The starting design was a 73-residue minibinder directed at a FecR domain-containing protein from Paraburkholderia. All structures and all changes in binding described here were computed, and none was checked by experiment.

Target sequence: MQIERASQPVSVAVGSEVFASDRVTTGPASAVGITLRDNTLLTEGANSVLDLNKFAFNTTTYDGALDVSIKRGSLAVVDGKLAKANPEAVRYSTPTTTLGVRGTEFIIEVGGSGENGH

Starting binder sequence: GSLKPVTPEEVDELEKYYREKYDDENLEAWYIEYKDGSDYLAAAYKNILFVLYDDGELVPAEEALGFKITFLN

Backbone model:
């Protein structure tokens, strides 16, 4: 099943905006690009489940928050202004782990639900 | 092996240690929160996310946690 969420507008208003748990699910051979107001680029690969739990960005002060979960599949991220100005306000999560932002561009691939290795 | 719990206060010293051990001054480390509420050490090494095991070795997150992060810049 494919759900297109890339065309759903992220408000351009100055100040904080929070979307209730948007979930974007992609099927085989599909991908979704999402550009947030701070220029964060989220590219969801095929067979993926992505939750945009929170996004707020003040275009004057650069204050805000970004909270994204990739539950399955792949997510490519290009940092926007929020992450560059305030990396502590940005979190990416997998089913097992909450991560801070490091680097300017990265790919998260969730292959299963491992908790500890052996 | 299992993940080694760390405190946020230990992260800077561990980063210096693993930069020296792996001879990589660009290695970056930070703490991450596991679903049980414990904090563990994560490191970006060779553009791949690693996590610290209790034997003192960094293990690729894909092997340890079932996800992979590749850093492109």
């Amino acid at each position: 099943m494919q759900i297109e969420r890339a065309s759903q507008p992220v408000s351009v208003a100055v100040g904080s905006e929070v979307f209730a748990s948007d979930r974007v699910t992609t099927g085989p051979a599909s991908a979704v690009g999402i550009t947030l107001r701070d220029n964060t680029l989220l590219t969801e690969g095929a067979n993926s489940v992505l939750d945009l739990n929170k996004f707020a960005f003040n275009t004057t002060t650069y204050d805000g928050a970004l909270d994204v979960s990739i539950k399955r599949g792949s997510l490519a991220v290009v940092d926007g202004k929020l992450a560059k100005a305030n990396p502590e306000a940005v979190r990416y999560s997998t089913p097992t782990t909450t991560l801070g932002v490091r680097g300017t561009e990265f790919i998260i691939e969730v292959g299963g639900s491992g908790e500890n290795g052996h | 092996g299992s993940l080694k719990p760390v405190t946020p206060e230990e992260v800077d010293e561990l980063e210096k240690y693993y930069r020296e051990k792996y001879d990589d001054e660009n290695l970056e480390a930070w703490y991450i929160e596991y679903k049980d509420g414990s904090d563990y050490l994560a490191a970006a090494y060779k553009n791949i996310l690693f996590v610290l095991y209790d034997d003192g070795e960094l293990v690729p997150a894909e092997e340890a946690l079932g996800f992979k992060i590749t850093f492109l810049n």

In the modelled complex, the binder paired a strand with each of two target strands. In binder strand 5, K68, T70 and L72 formed backbone hydrogen bonds with target E109, I107 and E105, and the preceding G66 bonded to target G111. Between them, binder F67, I69 and F71 covered a largely nonpolar surface that included target L99, F106, I108 and V110. On the other side, E33 in binder strand 1 and the nearby K35 bonded to the backbone of target T98 and T96, while binder W30, I32 and Y34 lay against target R102, T97/L99 and T96, respectively.

Each candidate was built on the best design so far, called the baseline, and compared with it.

## Candidate 1: I69S

I69S was predicted to be strongly deleterious, and the baseline was kept. The isoleucine, in binder strand 5, had rested against target L99, F106 and I108, whereas the serine variant could not be placed reliably on the target. A polar hydroxyl was probably ill suited to these greasy neighbors, which offer it no side-chain hydrogen bonds.

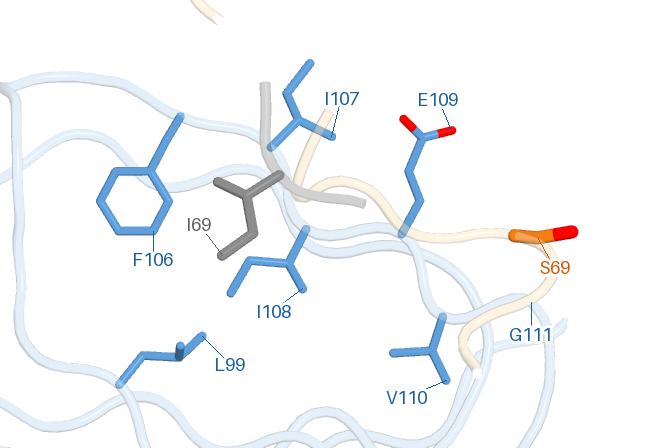
Binder I69S overlaid on the baseline pose near target L99, F106 and I108, with the old side chain gray, the new one orange and target residues blue. Only one of the repeated predictions is pictured each time, with dashes for its possible hydrogen bonds; the description keeps to bonds found in a majority of the models.

## Candidate 2: L3Y+K35L+L65F+F67I

L3Y+K35L+L65F+F67I ranked far worse and was discarded. Binder F67 had covered target T94, T97, L99 and V110, K35 had engaged target T96, L65 had grazed target T96 and T97, and L3 had made no consistent contact. No dependable binding mode remained. Losing the broad ring at 67 was a plausible cause, but the substitutions were not separated.

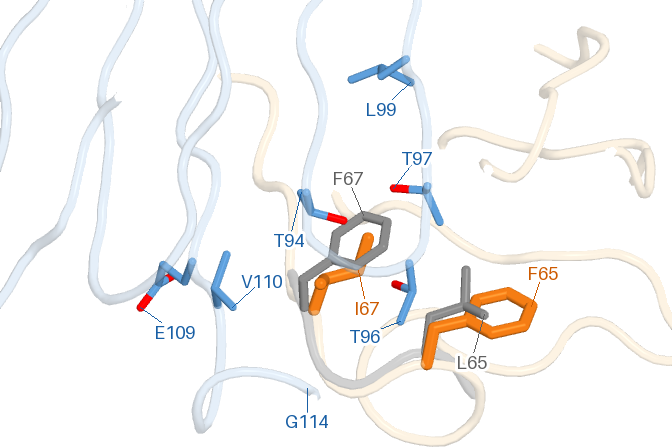
Binder F67I and L65F near target T94, T96, T97, L99 and V110.

## Candidate 3: Y31A

Y31A was predicted to be strongly beneficial and entered the baseline. Position 31 lay in binder strand 1, between the contact residues W30 and I32, but neither tyrosine nor alanine touched the target consistently. The contacts therefore did not explain the gain, which may have come from how the binder's own fold presented this strand.

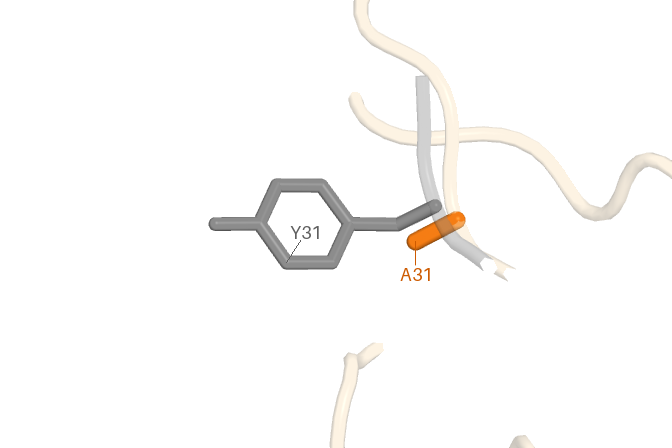
Binder Y31A, with no target residue close enough to be drawn.

## Candidate 4: I69V

I69V scored above the baseline and was carried forward. Valine kept the contacts with target F106 and I108 that isoleucine had made in the Y31A design. One carbon smaller, but still nonpolar and well suited to a strand, it may have fitted more comfortably between the chains.

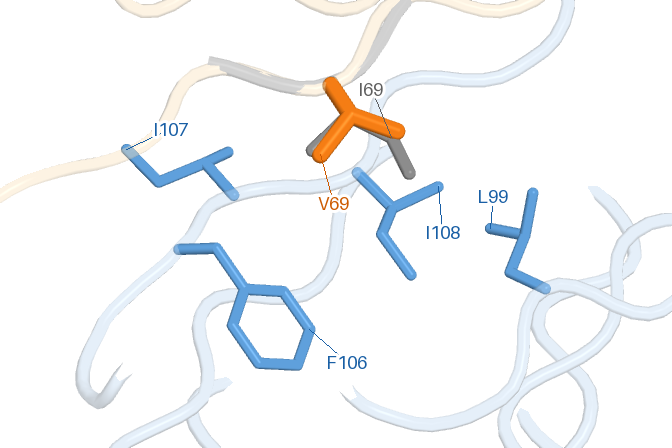
Binder I69V beside target L99, F106 and I108.

## Candidate 5: A29E+V69Y+F71Y+N73K

A29E+V69Y+F71Y+N73K was predicted to destabilize the complex severely and was rejected. Binder V69 and F71 had flanked target F106, with A29 lightly touching target R102 and N73 brushing target T104 and E105. The variant's placement was uncertain. The tyrosines may have brought too much bulk and polarity to a nonpolar surface, although the new charges could also have contributed.

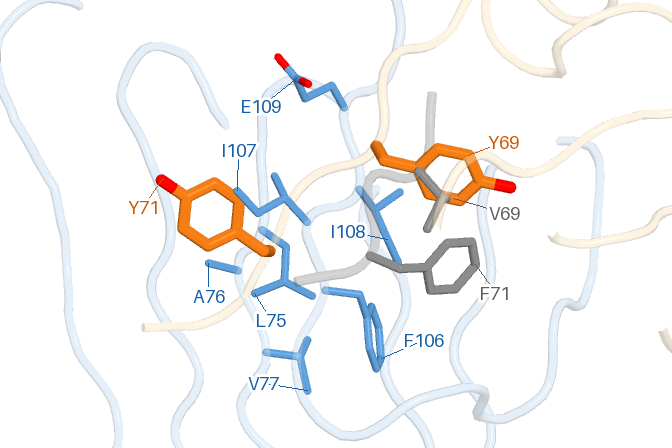
Binder V69Y and F71Y overlaid on the baseline pose near target F106, I107 and I108.

## Candidate 6: D23N

D23N was predicted to be neutral and was not adopted. This binder loop position made no lasting target contact as either an acid or an amide, consistent with its charge mattering little.

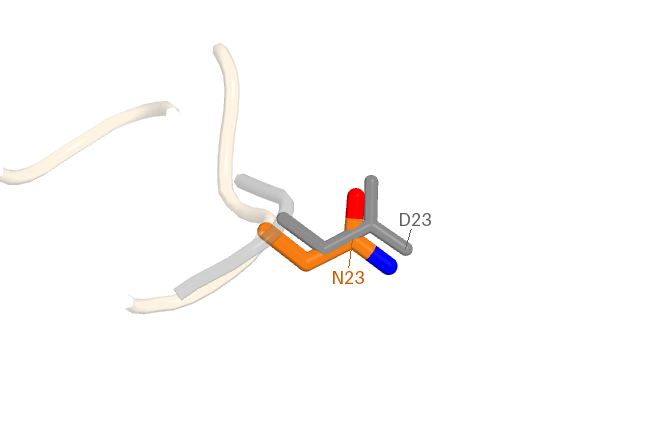
Binder D23N, with no target residue within drawing range.

## Candidate 7: I32L

I32L ranked worse, leaving the baseline unchanged. Leucine still met target T97 and L99 from binder strand 1, and binder Y34 gained contact with target T97, but binder F71 lost its packing against target F106. Since the two isomers differ in branching, shape probably mattered here, with a small local shift disturbing the fit further along the interface.

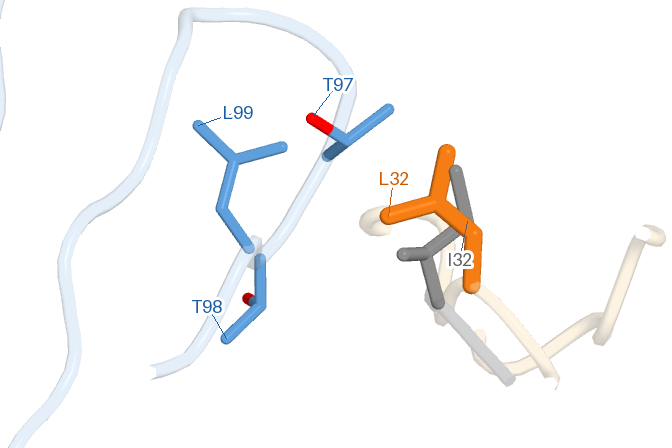
Binder I32L against target T97, T98 and L99.

## Candidate 8: F67L

F67L scored far below the baseline and was dropped. Phenylalanine had spanned target T94, T97, L99 and V110, whereas leucine reached only T94. Binder V69 also lost target F106, and new contacts from binder Y34 to target T97 and binder K68 to target E109 did not compensate. Hydrophobicity alone appeared insufficient at this end of strand 5, where the ring's breadth was probably needed.

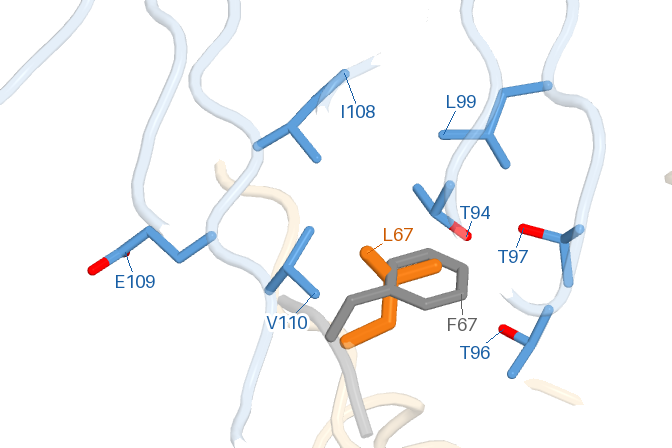
Binder F67L among target T94, T97, L99 and V110.

## Candidate 9: E28D

E28D ranked level with the baseline, which was retained. The glutamate in binder strand 1 had only skimmed target R102, and the shorter aspartate made no regular contact. Despite the opposite charges, this glancing encounter seemed to contribute little.

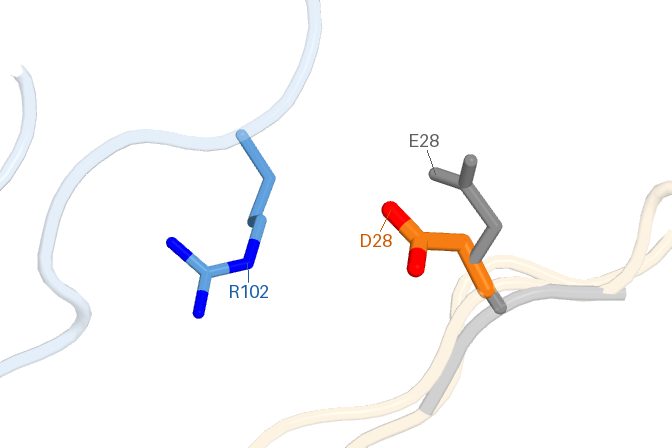
Binder E28D near target R102.

## Candidate 10: E33Q+L65M+F71L+L72F

E33Q+L65M+F71L+L72F was predicted to be deleterious and was set aside. Binder Q33 and F72 preserved the backbone bonds to target T98 and E105. Binder F72 added contact with target F106, and M65 gained a backbone hydrogen bond to target T96. However, binder L71 retained only target F106, giving up R102. An aromatic ring can lie flat against arginine, so its loss may have outweighed the additions, though no substitution was isolated.

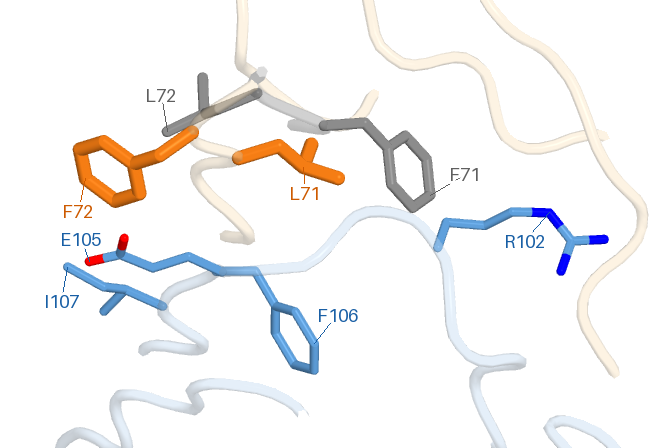
Binder L72F and F71L beside target R102, E105, F106 and I107.

## Candidate 11: E62L

E62L ranked far worse and was not kept. The glutamate, in binder helix 2, had no persistent target contact, yet the leucine variant lacked a well-defined position on the target. The contacts offered no explanation. Replacing a charged residue with a greasy one may have unsettled the binder just ahead of strand 5.

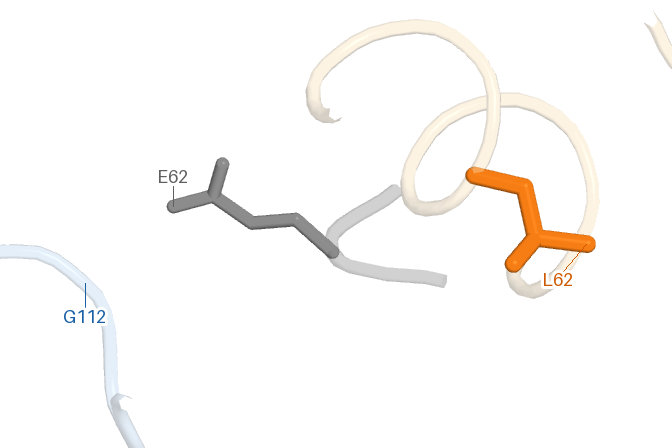
Binder E62L overlaid on the baseline pose near target G112.

## Candidate 12: Y34D+D39P+Y53G+A61S

Y34D+D39P+Y53G+A61S was predicted to stabilize the complex, and all four substitutions joined the baseline. Binder Y34 had leaned on target T96, which D34 only brushed, while the adjacent binder K35 gained contact with target P95. Binder positions 39, 53 and 61, in strand 2, strand 3 and helix 2, had no regular target contact before or after. The loop carrying K35 may have settled closer to the target, but no single substitution could be credited.

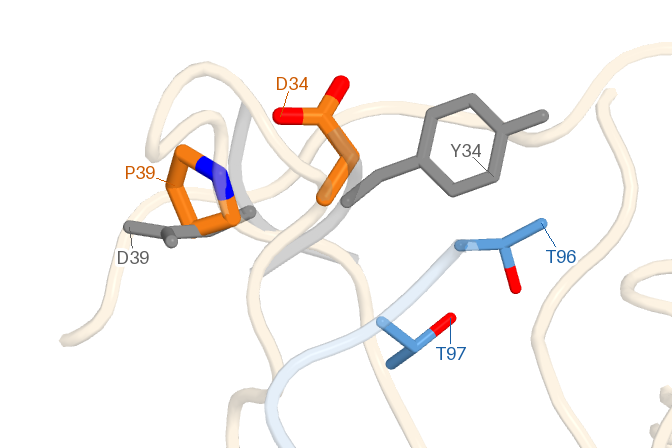
Binder Y34D and D39P, with target T96 and T97.

## Candidate 13: E33H+F71R+L72W+N73E

E33H+F71R+L72W+N73E scored far below the baseline and was rejected. Binder H33 kept the backbone bond to target T98, and W72 added a hydrogen bond to target E105. However, binder R71 made only marginal contacts where phenylalanine had covered target R102 and F106. Binder E73 lacked the bonds that N73 had by then formed with target T104 and E105, and binder V69 lost target F106. Placing like charges together, R71 near target R102 and E73 near target E105, may have loosened this end of the strand.

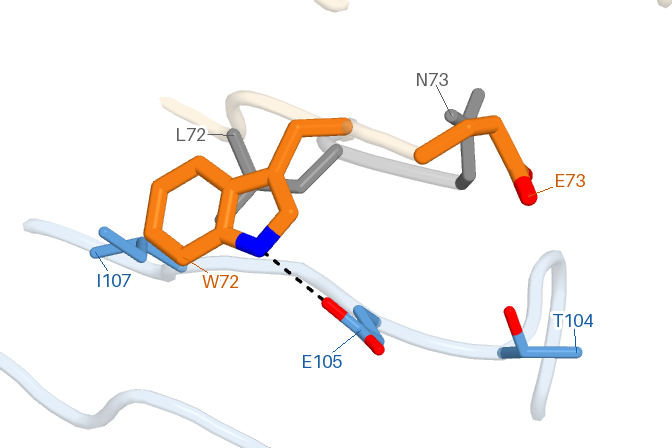
Binder L72W and N73E near target T104, E105 and I107.

## Candidate 14: F71D

F71D was predicted to destabilize the complex, so the baseline stood. Aspartate lost the ring's contact with target R102 and only grazed target E105 and F106. Binder L72 lost both its backbone bond and its packing with target E105, and binder V69 lost target I108, although binder K68 gained contact with target E109. An acid did not exploit the nearby arginine, suggesting that the ring's flat nonpolar face helped hold the paired strands together.

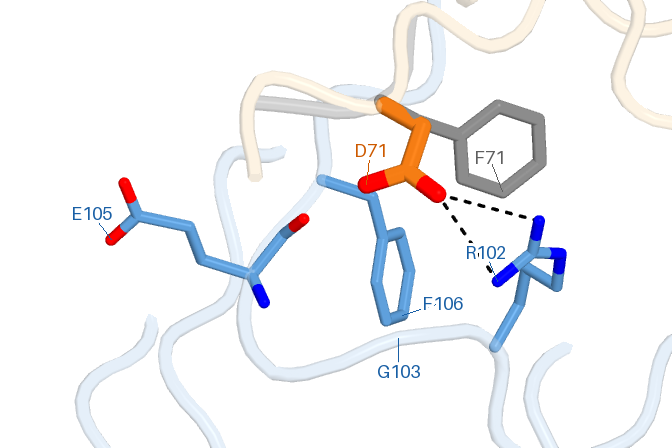
Binder F71D beside target R102, G103, E105 and F106.

## Candidate 15: W30Y+K35Q+L65N+G66W

W30Y+K35Q+L65N+G66W was predicted to be highly deleterious and was discarded. Binder W30 had lain against target R102 and K35 against target P95 and T96, while L65 and G66 had made backbone hydrogen bonds to target T96 and G111. No reliable arrangement of the complex emerged. Tryptophan may have been unable to adopt the backbone shape open to glycine, but any of the substitutions could have been responsible.

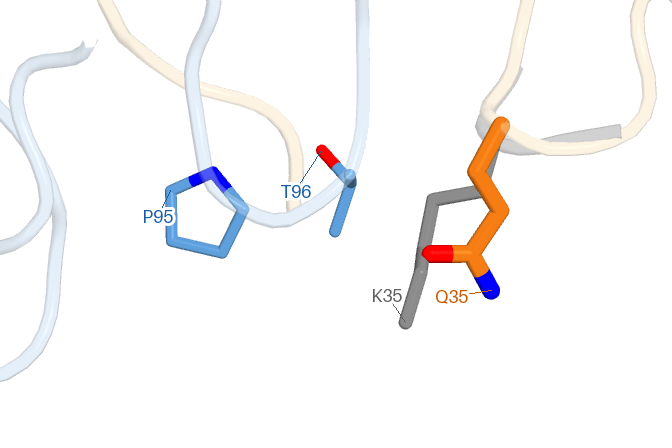
Binder K35Q overlaid on the baseline pose near target P95 and T96.

## Candidate 16: L72I

L72I was predicted to have a neutral effect, and leucine was retained. Isoleucine preserved the backbone bond to target E105 and the packing against target E105 and I107, although binder K35 lost contact with target P95 and T96. This strand 5 position appeared to accept either branching pattern.

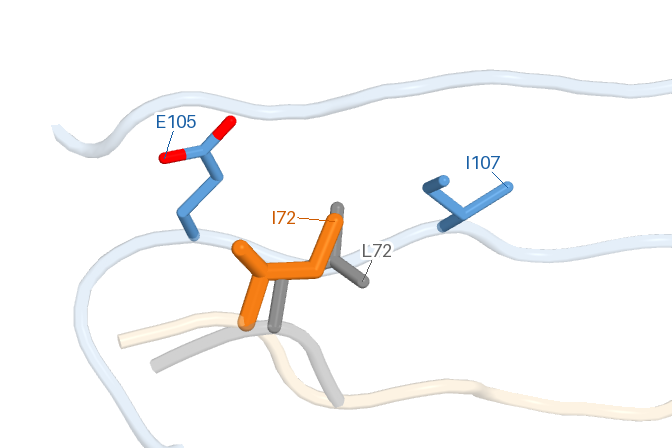
Binder L72I against target E105 and I107.

## Candidate 17: E33H+G66Q+K68Y+L72V

E33H+G66Q+K68Y+L72V ranked far worse and was not carried forward. The original binder residues had bonded to the backbone of target T98, G111, E109 and E105, respectively, and the variant could not be positioned with certainty. Such bonds do not use side chains, but side chains influence backbone shape. Loss of glycine 66 was again a suspect, though it was never tested alone.

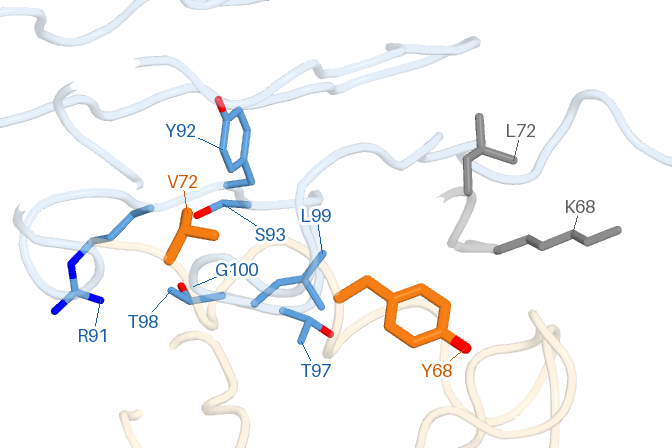
Binder K68Y and L72V overlaid on the baseline pose, with target R91, Y92, S93 and T97 to G100.

## Candidate 18: V69A

V69A scored on a par with the baseline, and valine stayed. Alanine only lightly touched target I107 and I108, whereas valine had sat against target F106 and I108. Filling this space therefore seemed unnecessary. This suggested that serine had suffered from its polarity rather than its size, although it was tested on an earlier baseline.

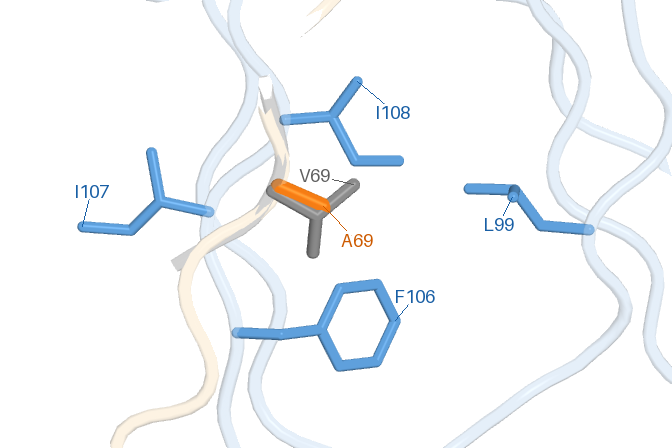
Binder V69A near target F106, I107 and I108.

## Candidate 19: V69W

V69W scored below the baseline and was rejected. Tryptophan kept target F106 and I108 and also reached target Y92 and L99. The wider contact brought no predicted benefit, probably because the bulky ring crowded the space between the chains.

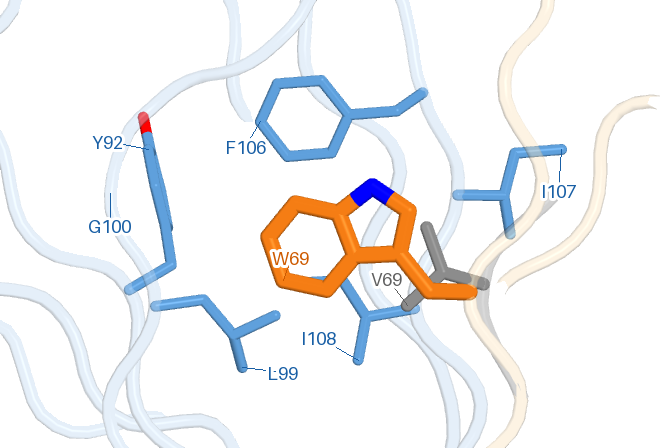
Binder V69W among target Y92, L99, F106 and I108.

## Final design and target preferences

The best design was candidate 12, which carried Y31A+Y34D+D39P+Y53G+A61S+I69V. It ranked far better than the starting design, and its interface was predicted with confidence.

Final binder sequence: GSLKPVTPEEVDELEKYYREKYDDENLEAWAIEDKDGSPYLAAAYKNILFVLGDDGELVPSEEALGFKVTFLN

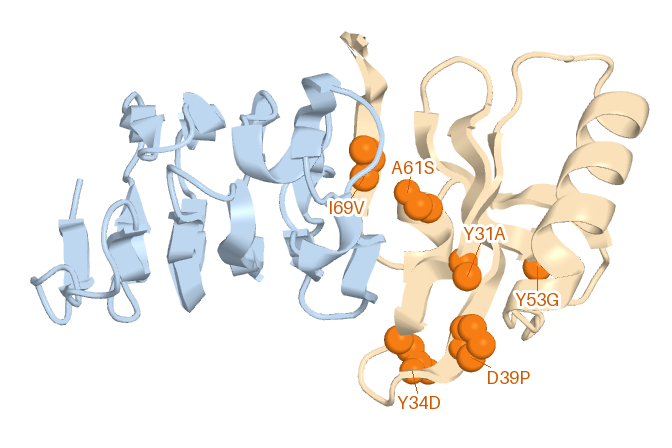
The final complex, with the target pale blue, the binder pale orange and side chains that differ from the start shown as orange spheres.

The predictions favored a binder that paired with both target strands, bonding through binder positions 66, 68, 70, 72 and 73 along target G111 to T104, and through 33 and 65 to target T98 and T96. Between these strands, they favored a broad aromatic ring at binder 67 over target T94, T97, L99 and V110, and another at 71 against target R102 and F106. The intervening position 69 was best served by a small nonpolar residue, valine or alanine. Isoleucine was preferred to leucine at binder 32, against target T97 and L99, while either suited 72, against target E105 and I107. Binder W30, K35 and G66 remained in place but were only varied in combinations.

The predictions argued against serine or tryptophan at binder 69, leucine at 67 and an acid at 71, and added contacts did not guarantee a better rank. Binder positions without direct target contact also mattered, with alanine strongly favored over tyrosine at 31 and glutamate over leucine at 62.